Mutating a minibinder against NADH dehydrogenase assembly factor 3

The target is a bacterial NADH dehydrogenase [ubiquinone] 1 alpha subcomplex assembly factor 3, or possibly one domain of it: MKLHRQVGNLRHNLQSYDELGFVIDGQHYHGGVLLAQDLLLHPWGPTHAGLLDREDFQPLLAAIPEVVLLGTGRRQHLDVTLLRTLRDSGLTVEAMDSAAACRTYGILLAEDRQVAAALLPISA

The starting binder has 87 residues: MTERERELVEDLLEDIQDLIDNGGDFINEAKGTRGVIEQILEKGSVTPVEFKQVKVQWMILKAIVNFFKLVPEHFDELLEKLEEAMS

The target's site combines strand residues, including Val67, Thr92, Glu94 and Met96, with helical ones, including Arg87, Ala100, Arg103, Ile107 and Glu111. Two binder helices lie against it. All structures and binding effects here come from computation, not measurement. Each step mutates the best binder so far, called the parent, and is compared with it.

1. Would tyrosine in place of Asn22 be a step backward for this binder? Prediction: no, a step forward. Asn22, in the first helix, only grazes the target's Arg103 and Ile107, whereas tyrosine packs against both. The broad ring probably suits the nonpolar surface of the isoleucine and the arginine's long stem. The binder's Met59, Ile60 and Ala63 also gain contacts. This variant becomes the parent.

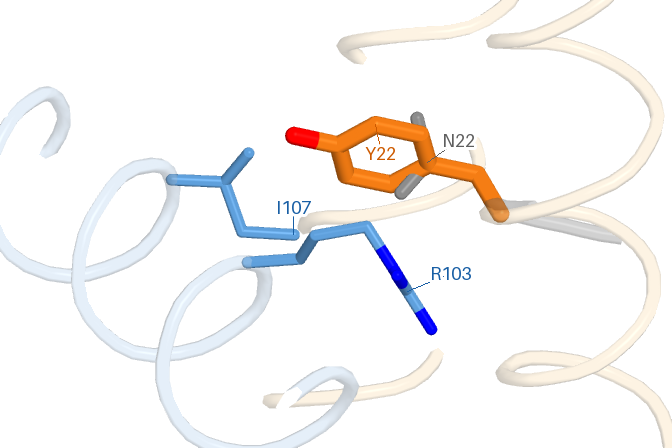
Tyrosine in place of Asn22 beside target Arg103 and Ile107, with the old side chain gray, the new one orange and target residues blue. Each close-up shows one of several predicted models, with close polar atoms joined by dashes; the text counts only contacts that most of the models share.

2. Gain, loss or no change from serine in place of Gly32 and arginine in place of Lys52? Prediction: essentially no change. Serine brushes the target's Glu94 from the first helix, where glycine has no steady contact. In the second helix, arginine turns lysine's faint contact with target Thr92 into a hydrogen bond. Such a bond may gain little over bonding to water. Neither mutation is kept.

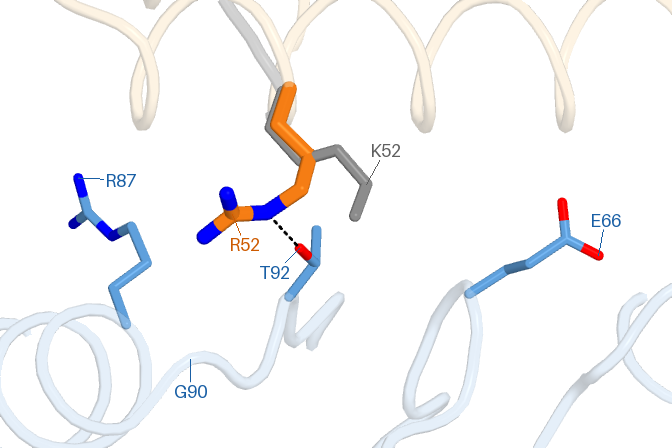
Arginine in place of Lys52, with target Glu66, Arg87, Gly90 and Thr92.

3. With tyrosine in place of Asp21 and isoleucine in place of Ala63, is binding tighter, looser or the same? Prediction: far looser. In the parent, Asp21 rests on the target's Arg103, and Ala63, in the second helix, on its Ile107. The variant has no reliable bound arrangement, so its contacts cannot be read. Crowding by either larger side chain is a possible cause. The parent stays.

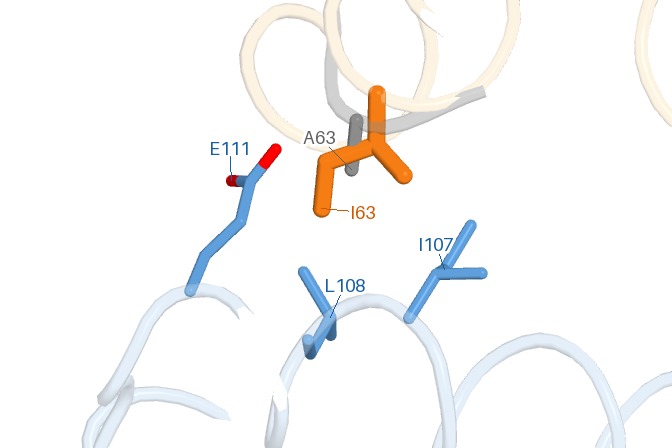
Isoleucine in place of Ala63, overlaid on the parent's pose, with target Ile107, Leu108 and Glu111.

4. Would glutamate in place of Lys81 set the binder back? Prediction: no, it is more like standing still. Neither residue makes steady contact with the target from this spot late in the second helix, which probably explains why reversing the charge matters so little. Lysine remains.

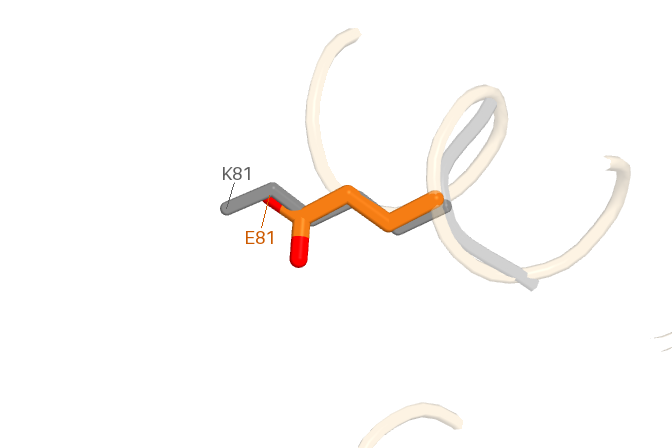
Glutamate in place of Lys81, with no target residue near enough to draw.

5. Gain, loss or no change from threonine in place of Glu29? Prediction: no real change. Glu29, in the first helix, sits near the target's Glu94, pairing two negative charges. Threonine removes that pairing and only skims Glu94, so the repulsion seems to cost little. The mutation is dropped.

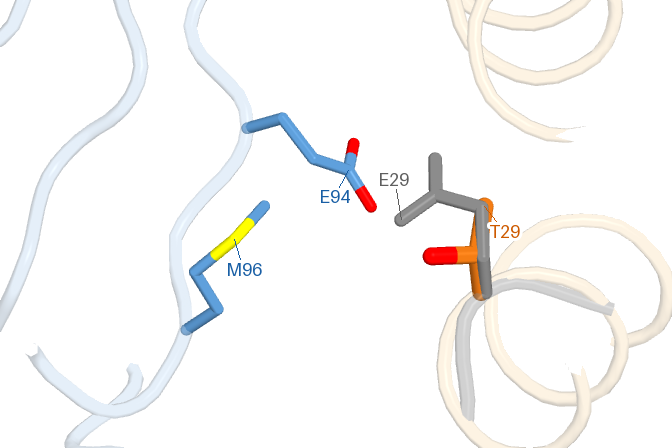
Threonine in place of Glu29, near target Glu94 and Met96.

6. What is the verdict on histidine in place of Ile64 and leucine in place of Pro72: tighter, looser or the same? Prediction: tighter. Histidine packs on the target's Ile107, as isoleucine does, and neither residue at 72 holds a target contact. The binder's Met59 and Ile60 each lose one, so the contacts do not explain the gain. Leucine may steady the second helix, since proline lacks a backbone hydrogen-bond donor, but neither mutation is tested alone. Both enter the new parent.

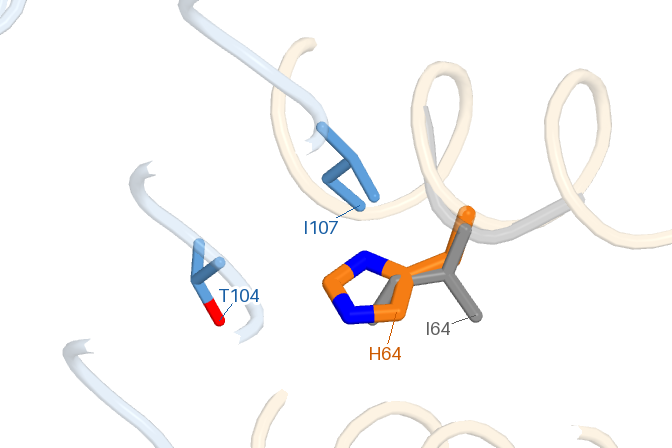
Histidine in place of Ile64, with target Thr104 and Ile107.

7. Would arginine in place of Glu29 and serine in place of Asn66 be a step backward? Prediction: yes, binding worsens. Arginine replaces the repulsion with a salt bridge to target Glu94, bonds to the backbone of Ala95 and packs on Met96. Serine, in the second helix, gives up asparagine's hydrogen bond to target Glu111 and lies against Ile107. The binder also shifts, and Asp25 loses its salt bridge to target Arg103, while Tyr22 leaves Ile107. The new contacts apparently fail to repay these losses, and the parent stands.

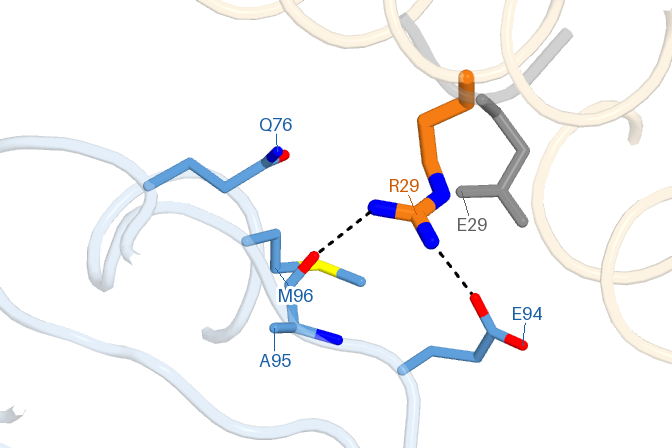
Arginine in place of Glu29, with target Gln76, Glu94, Ala95 and Met96.

8. Gain, loss or no change from tryptophan in place of Tyr22 and histidine in place of Ala63? Prediction: a large loss. The parent's Tyr22 packs on target Arg103 and Ile107, while Ala63 lightly touches target Ile107, Leu108 and Glu111. No trustworthy pose emerges for the variant. As in step 3, position 63 may lack room, though the bulkier tryptophan could also be responsible. Both are discarded.

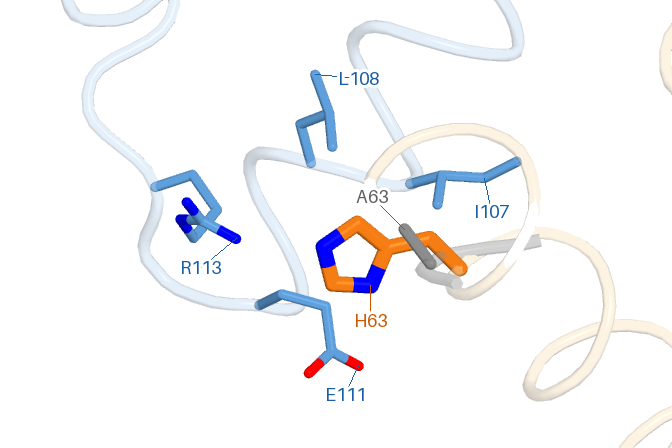
Histidine in place of Ala63, with target Ile107, Leu108, Glu111 and Arg113.

9. Does serine in place of Asp25 make binding tighter, looser or the same? Prediction: looser. From the first helix, aspartate packs on the target's Ala100 and forms a salt bridge with Arg103. Serine offers only a hydrogen bond to that arginine. A neutral hydroxyl seems a poor substitute for the charge pair, even with new contacts elsewhere. Aspartate stays.

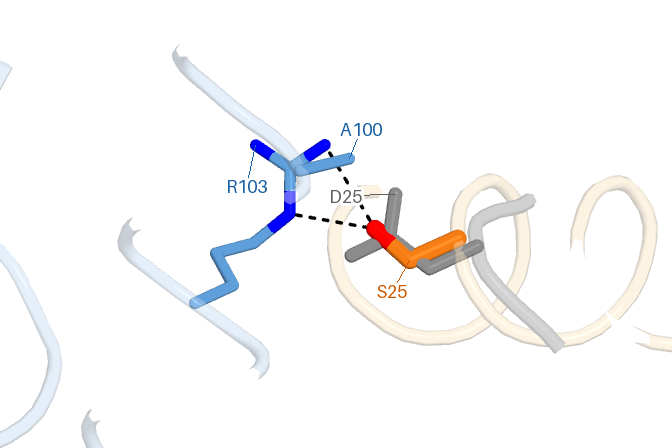
Serine in place of Asp25, beside target Ala100 and Arg103.

10. Would isoleucine in place of Ala63 and glutamine in place of Phe67 set the binder back? Prediction: yes, binding worsens greatly. Isoleucine packs on target Ile107, Leu108 and Glu111, which alanine only grazes. Glutamine, a helical turn along, still meets Ile107 but lacks phenylalanine's nonpolar ring. The binder's His64 loses Ile107, and Gln53 loses its bond to the backbone of target Val93. Crowding, the missing ring or both could be the cause. The parent is unchanged.

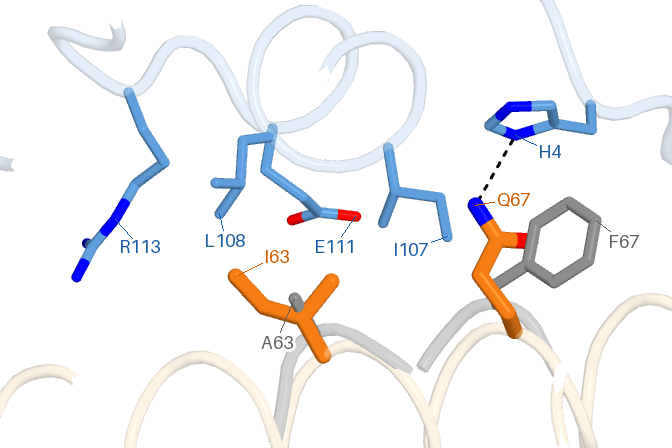
Isoleucine in place of Ala63 and glutamine in place of Phe67, with target His4, Ile107, Leu108, Glu111 and Arg113.

11. Gain, loss or no change from glutamine in place of Glu29 and leucine in place of Gln57? Prediction: about no change. Glutamine at 29 removes the charge near target Glu94 and brushes Met96. Leucine, in the second helix, keeps Gln57's packing on Glu94 but cannot hydrogen bond to it. The binder's Gln53 also loses bonds to target Arg87 and Val93. Either these bonds matter little or the removed repulsion offsets them. Neither mutation is kept.

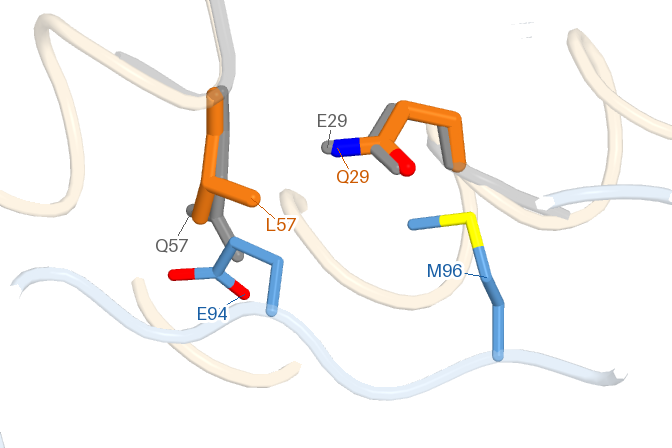
Leucine in place of Gln57 and glutamine in place of Glu29, with target Glu94 and Met96.

12. What is the verdict on alanine in place of Asp25: tighter, looser or the same? Prediction: much looser. The salt bridge to target Arg103 disappears, and packing on Ala100 fades to a touch. The binder's Asp21 pairs with Arg103 instead, without making up the loss. Alanine probably fares worse than serine because it cannot even hydrogen bond to the arginine. The parent keeps Asp25.

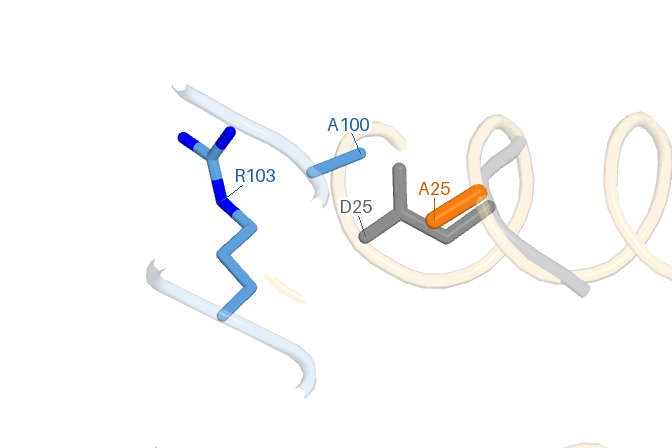
Alanine in place of Asp25, beside target Ala100 and Arg103.

13. Would tyrosine in place of Asp25 and tryptophan in place of Phe67 be a step backward? Prediction: yes, a long one. Tyrosine packs on target Ala100 and Arg103 and hydrogen bonds to the latter, but the salt bridge again passes to the binder's Asp21. Tryptophan keeps phenylalanine's contact with target Ile107 and adds Arg5. The missing charge at 25 fits steps 9 and 12, though tryptophan may contribute. Both are dropped.

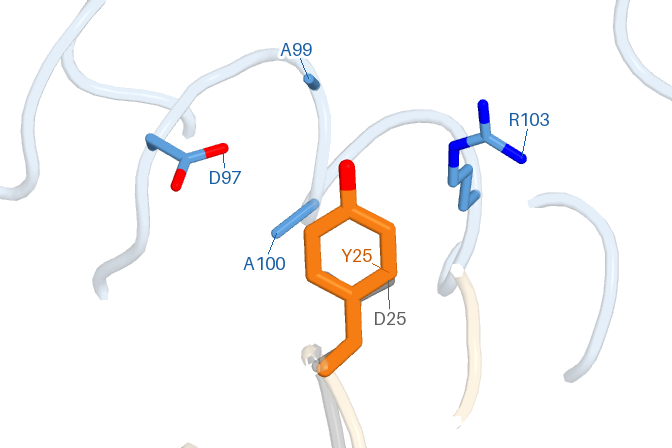
Tyrosine in place of Asp25, with target Asp97, Ala99, Ala100 and Arg103.

14. Gain, loss or no change from threonine in place of Glu29 and glutamate in place of Ser45? Prediction: no appreciable change. Threonine again swaps the like-charge pairing for a faint touch on target Glu94. Position 45 lies in a loop, where neither residue steadily meets the target. The result echoes step 5, and the parent stays.

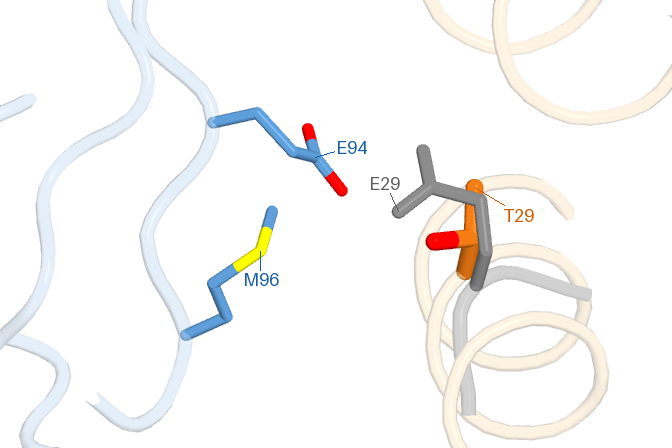
Threonine in place of Glu29, with target Glu94 and Met96.

15. With phenylalanine in place of Ile60 and glutamine in place of Phe67, is binding tighter, looser or the same? Prediction: far looser. Ile60, in the second helix, packs on target Glu94, and phenylalanine additionally reaches Leu69, Met96 and Thr104. Glutamine retains the contact with target Ile107. However, the binder shifts, Gln57 loses its bond to target Glu94, and Gln53 loses contacts with Arg87 and Val93. The ring at 60 may wedge the helix aside, but Gln67 is also present in step 10's large loss. Neither is kept.

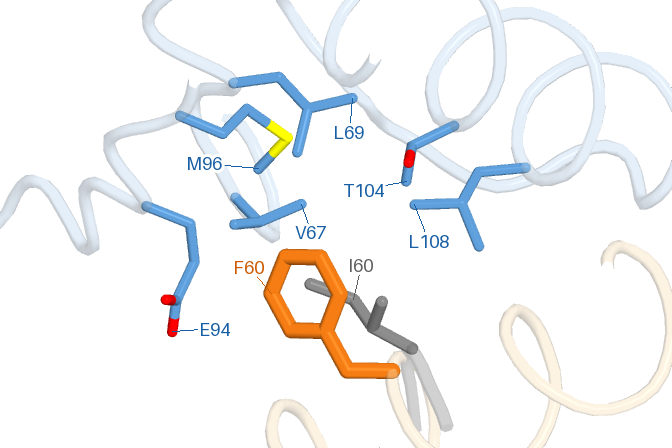
Phenylalanine in place of Ile60, with target Val67, Leu69, Glu94, Met96, Thr104 and Leu108.

16. Would tyrosine in place of Glu29 set the binder back? Prediction: no, it roughly holds its ground. Tyrosine replaces the repulsion with a hydrogen bond to target Glu94 and packs on Glu94 and Met96. The binder's Ile60 and Phe67 gain contacts, but Gln53 loses its bonds to target Arg87, Val93 and Glu94. Gains and losses may cancel, and the parent remains.

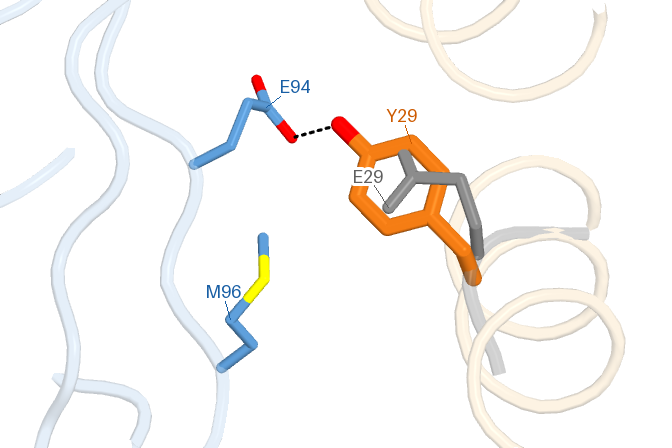
Tyrosine in place of Glu29, with target Glu94 and Met96.

The best design overall comes from step 6 and carries Tyr22, His64 and Leu72. It is predicted to bind far better than the starting binder, with a confidently modelled interface: MTERERELVEDLLEDIQDLIDYGGDFINEAKGTRGVIEQILEKGSVTPVEFKQVKVQWMILKAHVNFFKLVLEHFDELLEKLEEAMS

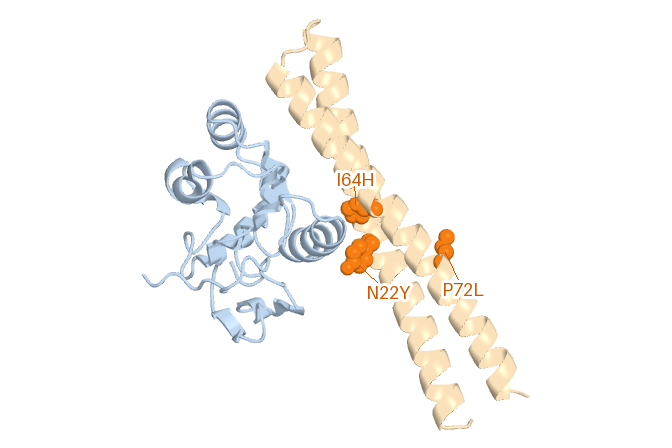
The final complex, with the target pale blue, the binder pale orange and side chains that differ from the start as orange spheres.

What does this target want from a binder? The predictions most clearly favor a negative charge at binder position 25, paired with target Arg103, and tyrosine at 22, lying across Arg103 and Ile107. Along the second helix they favor small Ala63, Phe67 against target Ile107, Asn66 bonded to target Glu111, Ile60 and the His64 and Leu72 pair, although all of this rests on double mutations. The binder's Val49, Val56 and Met59 supply further nonpolar packing but are never varied. Its Gln53 and Gln57 hydrogen bond to target Glu94, yet such bonds can be lost with little net predicted effect.

The predictions argue against removing the charge at 25 and, less certainly, against adding bulk at 60 or 63 or replacing Phe67. Neutral residues at 29 bring no predicted benefit, nor do the mutations tried at 32, 45, 52 and 81. Extra contacts alone are a poor guide, especially when they come at the expense of those around target Arg103 and Ile107.